Tuning a minibinder against acyl carrier protein

The starting design is a 64-residue minibinder that lays two helices against its target, an acyl carrier protein from Pseudomonadota.

Target: MNASDLDKVRGFVAGMLRDHDDHGAFSDSESLIKVGRLDSLSVVKLVTFLEGDFAVDFGEVEFDPQRLDSVNGIAAVIEEYRALH

Starting design: MEDSEEDEAVLKAQYLAILRKVKDILEESEDSGEPIDDEELRDLVRELDEIYQAIVAVRKRRQD

The two are predicted to dock like this:
Amino acid sequence: MNASDLDKVRGFVAGMLRDHDDHGAFSDSESLIKVGRLDSLSVVKLVTFLEGDFAVDFGEVEFDPQRLDSVNGIAAVIEEYRALH
Amino acid sequence: MEDSEEDEAVLKAQYLAILRKVKDILEESEDSGEPIDDEELRDLVRELDEIYQAIVAVRKRRQD
């Protein structure tokens, strides 16, 4: 994944955290949903983001909400989809 | 007959189905300008959170 795409993912995550009034820093490997910084509504928004901005098709890539728990997990889903195409 | 892998797959499918319903509600409200039924949305999101925790629990039992 190129740096521009990774920055898009980080920016989207930061935006969701800001909407939850969370201005704390986060690393690419840090858990976001499991620890309660984001919730399942955030997962809905994240899936919409992946389908729209990265054309991810969850009929072709296994959907797993725990993979979407960190920037690295999100990036791995995008990379897995790209490997199929 | 069923094992934990089958249970996990069912849970993930249920999560995705409810997630798509929530997505449709949000998009319909945005497109129409009609307010969202807060009670229905809250109930669906709570269901998603419960299924998420069920997946976590199934995976914990498999990890050793």
């Amino acid at each position: 994944m190129n740096a521009s795409d990774l920055d898009k993912v980080r920016g989207f995550v930061a935006g969701m955290l800001r909407d939850h009034d969370d201005h704390g820093a986060f690393s690419d490997s840090e858990s976001l949903i499991k620890v309660g910084r984001l919730d399942s509504l955030s997962v809905v928004k994240l899936v919409t983001f992946l389908e729209g901005d990265f054309a991810v098709d969850f009929g072709e890539v296994e959907f797993d909400p725990q993979r979407l728990d960190s920037v690295n997990g999100i990036a791995a889903v995008i990379e897995e989809y790209r490997a199929l195409h | 007959m069923e094992d934990s892998e089958e249970d996990e797959a069912v849970l993930k499918a249920q999560y995705l189905a409810i997630l798509r319903k929530v997505k449709d509600i949000l998009e319909e409200s945005e497109d129409s300008g009609e307010p969202i039924d807060d009670e229905e949305l809250r109930d669906l999101v709570r269901e998603l959170d419960e299924i998420y925790q069920a997946i976590v629990a199934v995976r914990k039992r498999r990890q050793d």

On binder helix 1, Tyr15, Leu16, Leu19 and Val22 cover a nonpolar target patch of Val43, Val44, Val47, Phe63 and Pro65, flanked by salt bridges. On helix 2, Val45, Leu48 and Asp49 meet target Ser40 and Leu41, while Tyr52 and Ile55 rest on target Pro65.

All structures and binding outcomes here are computed, with no experiment behind them. Each variant is compared with the reference, the best design so far, whose substitutions carry forward.

1. Problem: After L26N/L48F/D49F, does binding go down? Solution: Yes, predicted binding falls sharply, and no reliable pose emerges. Binder Leu48 lay against target Ser40, and Asp49 hydrogen-bonded to it. Phenylalanines may crowd that site, and cannot replace the side-chain bonding. Leu26 only grazed the target.

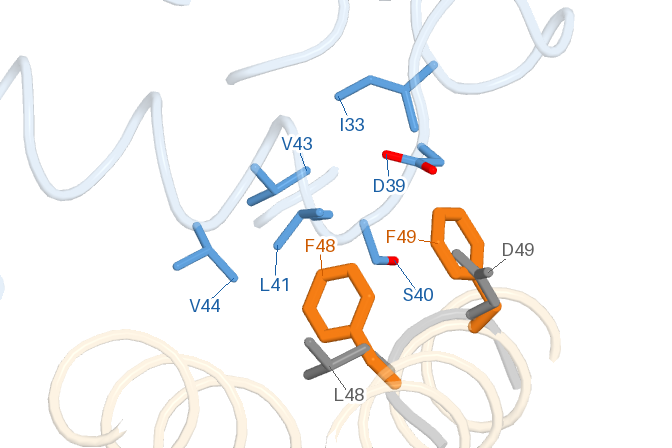
D49F and L48F laid onto the earlier pose near target Ser40, Leu41 and Val44, with old side chains gray, new ones orange and target residues blue. Dashes in these pictures mark polar contacts in a single prediction; only those that persist from model to model count as bonds in the text.

2. Problem: Is L16F/L48I/D49N tolerated without loss of affinity? Solution: No, much predicted affinity is lost. Binder Phe16 adds target Phe58 to its Phe63 contact, but Ile48 hardly reaches target Ser40, and Asn49 keeps only part of the aspartate's bonding. Binder Tyr15 also loses its bond to Ser40, suggesting a loosened grip there.

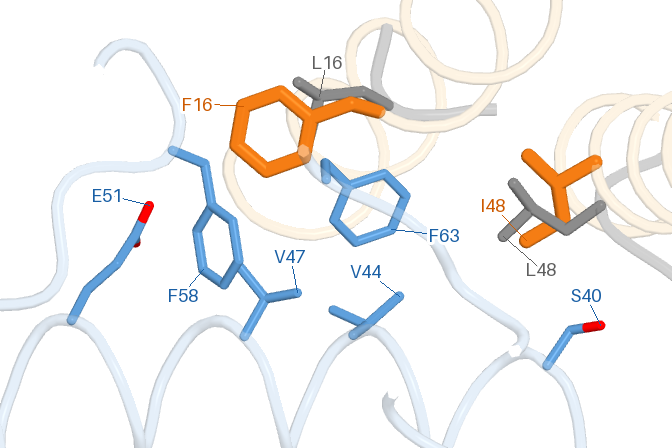
L16F and L48I with target Ser40, Phe58 and Phe63.

3. Problem: How does K12S/E27A/R59S rate as a modification? Solution: Most likely neutral for predicted binding. The short serines give up salt bridges from binder Lys12 to target Glu62 and from Arg59 to target Asp64, so these pairs seem dispensable. Binder position 27 has no steady contact.

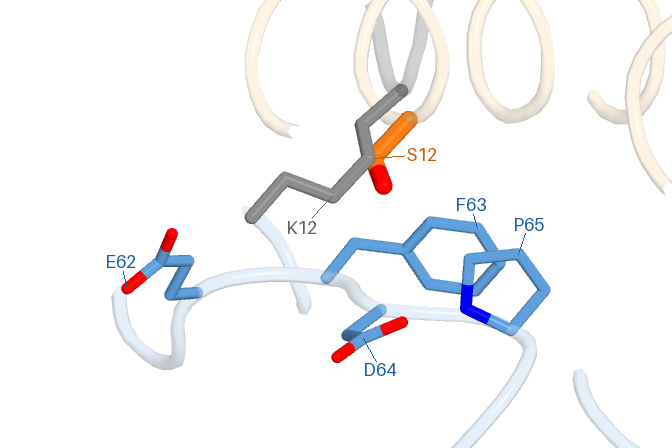
K12S beside target Glu62, Phe63 and Asp64.

4. Problem: Is the interaction likely to be reinforced by K12N/R62L? Solution: No, it is predicted to stay much as it is. Binder Asn12 trades the salt bridge for a hydrogen bond to the backbone of target Phe63, so a neutral polar group apparently suffices. Binder position 62 stays out of contact.

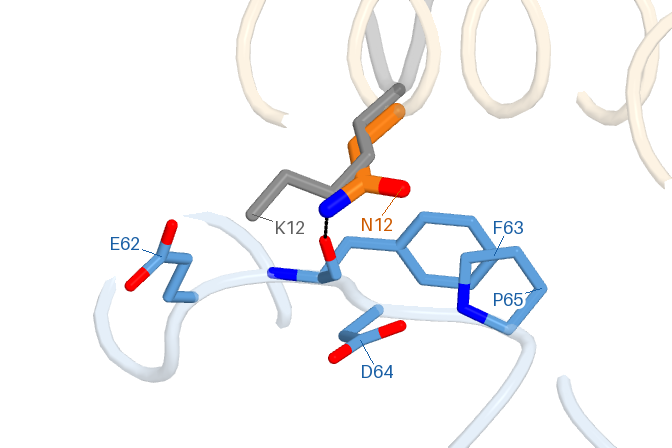
K12N beside target Glu62, Phe63 and Asp64.

5. Problem: Any binding benefit from Y15H/E27Y/D49N? Solution: None; it is a large predicted liability, with no dependable pose. Binder Tyr15 covered target Val43, Phe63 and Pro65, which a smaller, more polar histidine may do poorly. D49N again alters a partner of target Ser40, so the blame cannot be assigned.

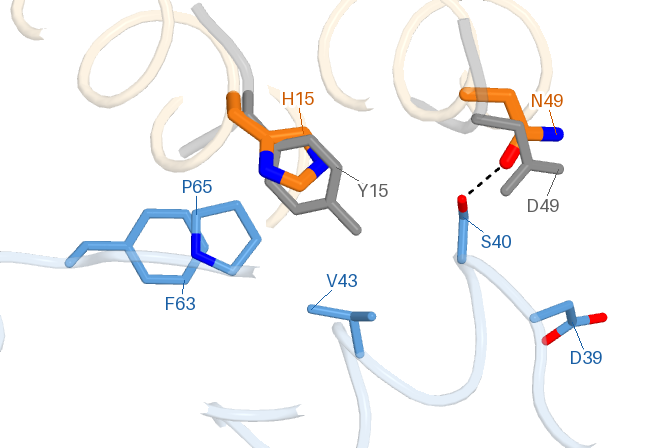
Y15H and D49N near target Ser40, Val43, Phe63 and Pro65.

6. Problem: Does K12E/L48R lower binding? Solution: Yes, predicted binding drops steeply, and the pose becomes uncertain. Binder Glu12 would face acidic target Glu62 and Asp64, while Arg48 would put a long, charged chain where leucine fitted against target Ser40. Either could be responsible.

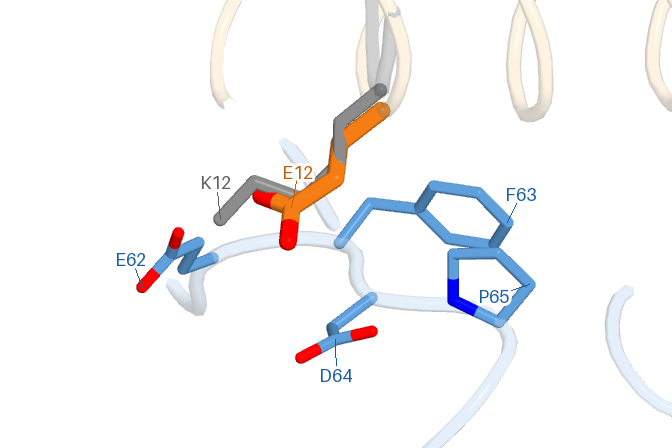
K12E laid onto the earlier pose beside target Glu62 and Asp64.

7. Problem: Does affinity survive L26Y/L48A/V56I? Solution: Not fully; predicted affinity declines. Binder Tyr26 gains packing on target Leu41, and Ile56 on target Lys34 and Gln66. However, Ala48 only brushes target Ser40, and Asp49 loses a backbone bond there. Losing the leucine's bulk may outweigh the additions.

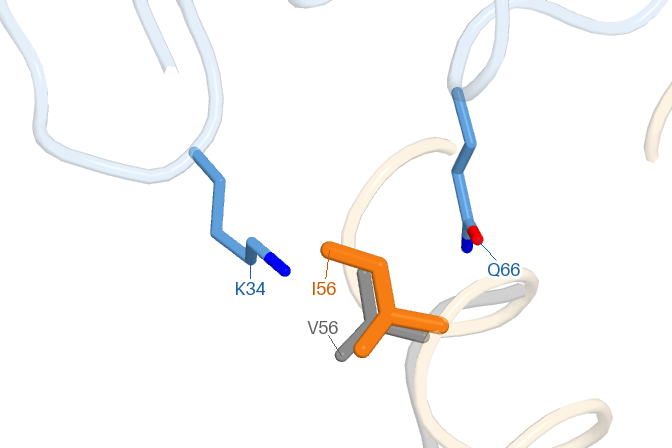
V56I beside target Lys34 and Gln66.

8. Problem: How does K23Q/R59S rate? Solution: Most likely beneficial in predicted binding, and it becomes the reference. On helix 1, Gln23 replaces a salt bridge to target Glu51 with hydrogen bonds to target Thr48 and Glu51, which an amide can serve together. Binder Ser59 sheds its salt bridge to target Asp64, and Lys12 picks one up. Since R59S appeared in a neutral variant, glutamine is the likelier contributor.

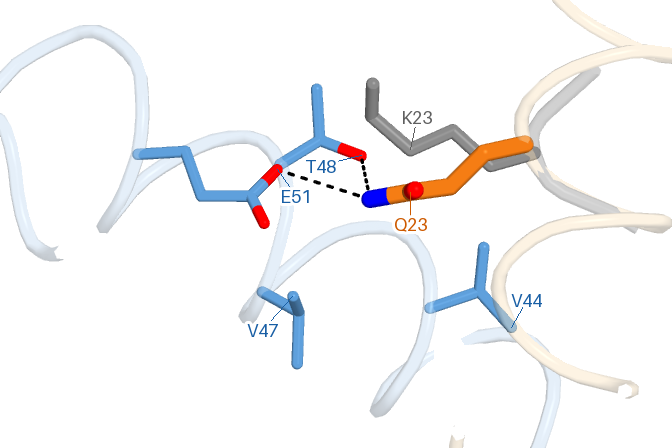
K23Q beside target Thr48 and Glu51.

9. Problem: Is Q23K/V45A likely to reinforce the interaction? Solution: No, it is predicted to undermine it. Binder Lys23 regains its salt bridge but forfeits the hydrogen bond to target Thr48, again suggesting a preference for glutamine. Ala45 still touches target Leu41, though its smaller size may also cost something.

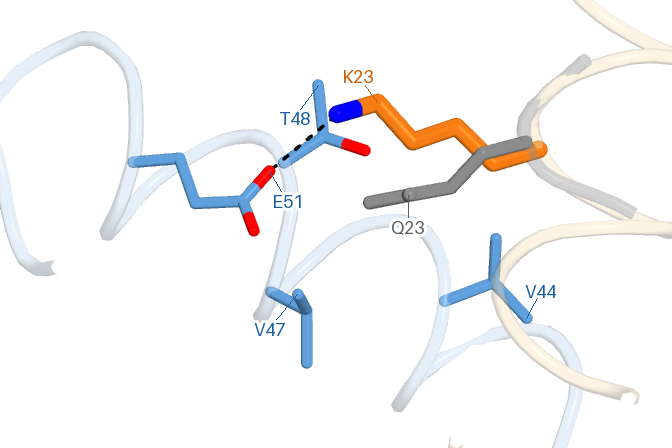
Q23K beside target Thr48 and Glu51.

10. Problem: Any benefit from S4D/V22A/V45L? Solution: No predicted benefit, and no harm. On helix 2, Leu45 reaches target Ser40 as well as Leu41 and forms a backbone hydrogen bond with Ser40, while binder Tyr15 and Asp49 lose bonds there. Binder Ala22 still meets target Val44, and Asp4 makes no steady contact.

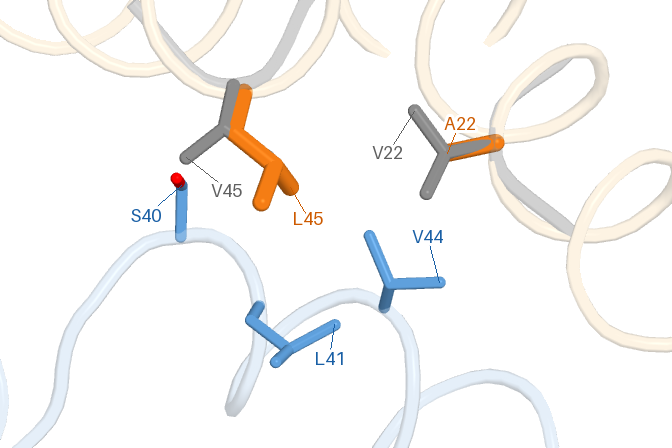
V45L and V22A with target Ser40, Leu41 and Val44.

11. Problem: After Y15R/V56T, does binding go down? Solution: Yes, predicted binding falls a long way, leaving no trustworthy pose. Binder Arg15 would bring charge onto the nonpolar patch that the tyrosine ring covered, a plausible cause. Thr56 also makes a contact with target Gln66 more polar.

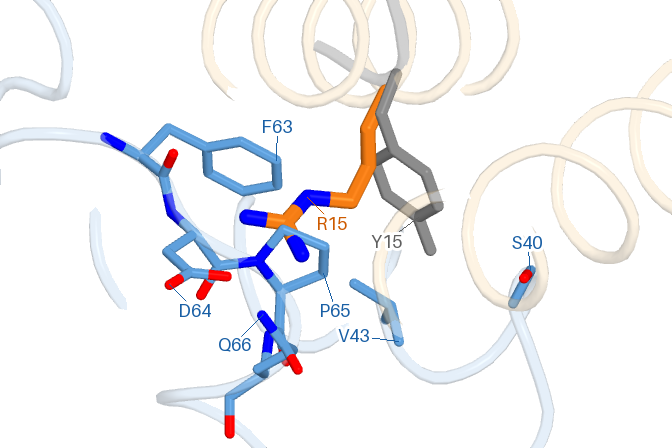
Y15R laid onto the earlier pose near target Val43, Phe63 and Pro65.

12. Problem: Is M1S/D38E/V45L tolerated without loss of affinity? Solution: Yes, predicted affinity even improves, making this the reference. Binder Leu45 again spans target Ser40 and Leu41 and takes over backbone bonding from Asp49. Binder positions 1 and 38 make no steady contact. The same interface changes accompanied a neutral result in variant 10, so contacts alone do not explain the gain.

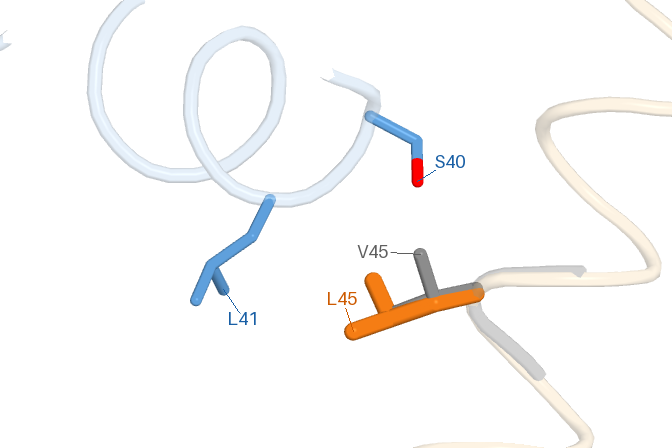
V45L beside target Ser40 and Leu41.

13. Problem: How does E2P/I18V/V22A rate? Solution: Predicted binding is most likely unchanged. On helix 1, Ala22 keeps the contact with target Val44, where a methyl group seems enough. Binder positions 2 and 18 lie outside the interface.

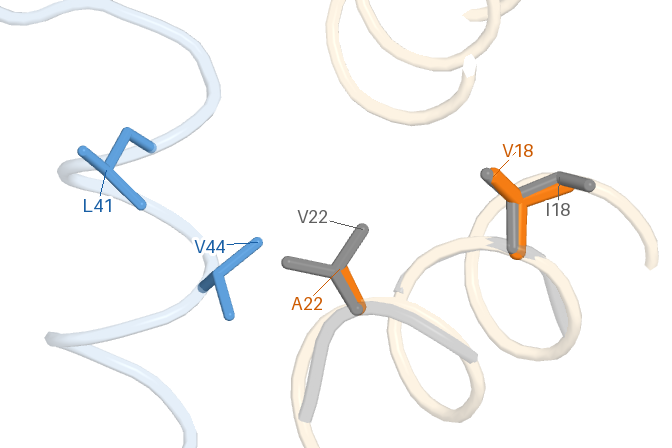
V22A and I18V near target Leu41 and Val44.

14. Problem: Is the interaction likely to be reinforced by L19F/L45S? Solution: No, it is predicted to be badly undermined. Binder Ser45 scarcely reaches target Ser40 and Leu41, giving up the leucine's packing and backbone bond. Binder Phe19 adds target Phe63, but Tyr15 loses target Val43, perhaps through crowding. Both substitutions remain suspects.

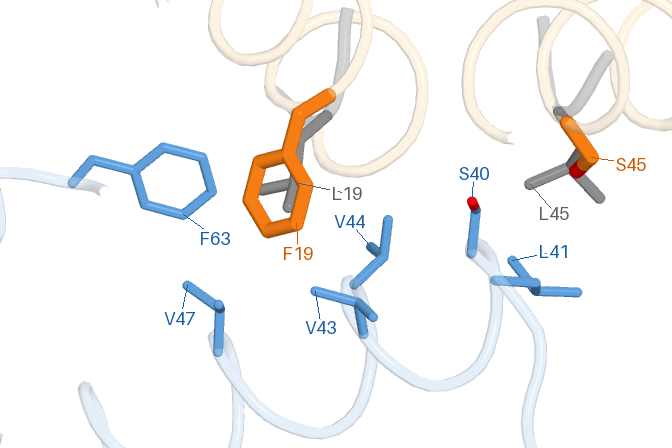
L19F and L45S with target Ser40, Leu41, Val43 and Phe63.

15. Problem: Any benefit from Q14E/V22A/I25L? Solution: Neither benefit nor harm is predicted. Binder Ala22 once more holds against target Val44, and positions 14 and 25, also on helix 1, have no steady target partner.

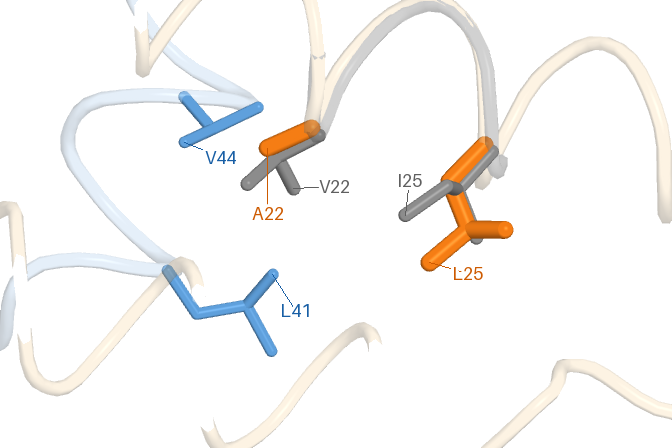
V22A and I25L near target Leu41 and Val44.

16. Problem: Does E8D/L16E/I55M lower binding? Solution: No, predicted binding stays level. The shorter binder Asp8 withdraws from both the like charge of target Asp64 and a hydrogen bond to target Gln66, effects that may cancel. Binder Glu16 still leans on target Phe63, presumably through its carbon chain, and Met55 preserves packing on target Pro65 and Gln66.

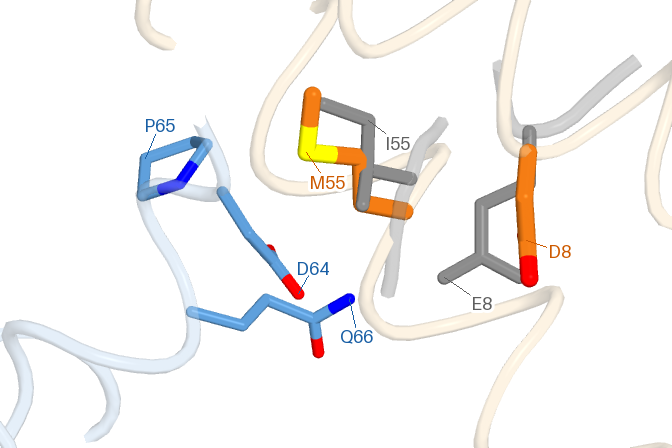
I55M and E8D near target Asp64, Pro65 and Gln66.

17. Problem: Does affinity survive Y15F/R20Y/S59Q? Solution: Yes, predicted affinity is about the same. Binder Phe15 keeps the tyrosine's packing, suggesting that the ring matters more than the hydroxyl. Tyr20 exchanges a salt bridge to target Glu51 for a hydrogen bond and packing. Gln59 bonds to target Asp64 and Gln66, but Leu45 loses its hold on target Ser40.

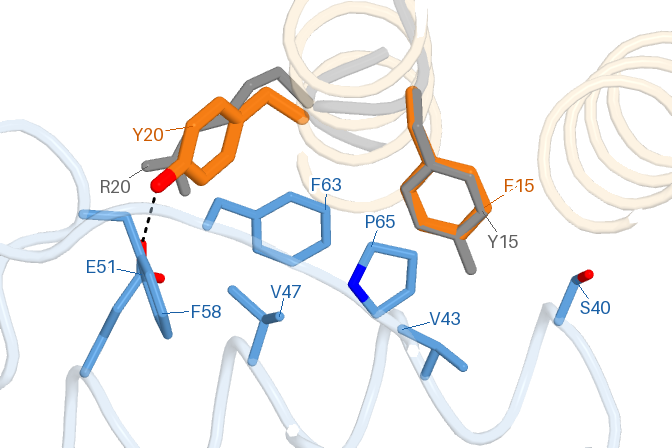
Y15F and R20Y with target Val43, Glu51, Phe63 and Pro65.

The best design is variant 12, which carries M1S/K23Q/D38E/V45L/R59S. It has a confidently modelled interface and is predicted to bind far better than the start.

Final design: SEDSEEDEAVLKAQYLAILRKVQDILEESEDSGEPIDEEELRDLLRELDEIYQAIVAVSKRRQD

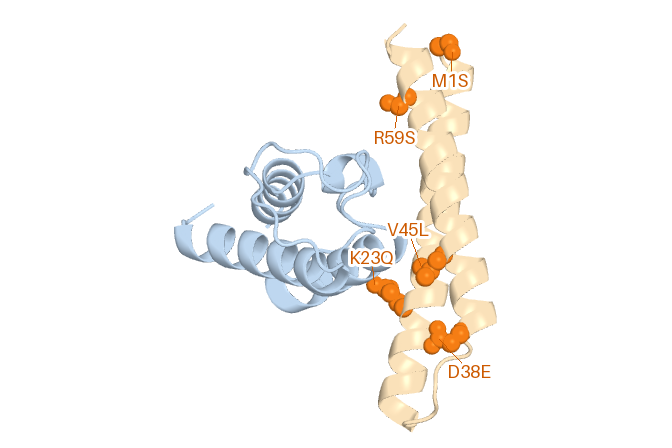
The final complex, with the target pale blue, the binder pale orange and side chains that differ from the start as orange spheres.

These lessons are inferences, since substitutions always came in groups. The predictions favor a nonpolar core: tyrosine or phenylalanine at binder position 15 over target Val43, Phe63 and Pro65, with Leu19 on the target's valines. They also favor leucines at binder positions 45 and 48 around target Ser40 and Leu41, and glutamine at 23 for target Thr48 and Glu51. Binder Tyr52, never varied, and Ile55 complete the cover of target Pro65. Position 22 can be small, and the salt bridges from 12, 20 and 59 appear optional.

The predictions disfavor histidine or arginine at binder position 15, alanine or serine at 45, and possibly an acid at 12. Every variant that replaced binder Leu48 or Asp49 fared worse, so both are best retained, even though Asp49 has no steady contact in the final model.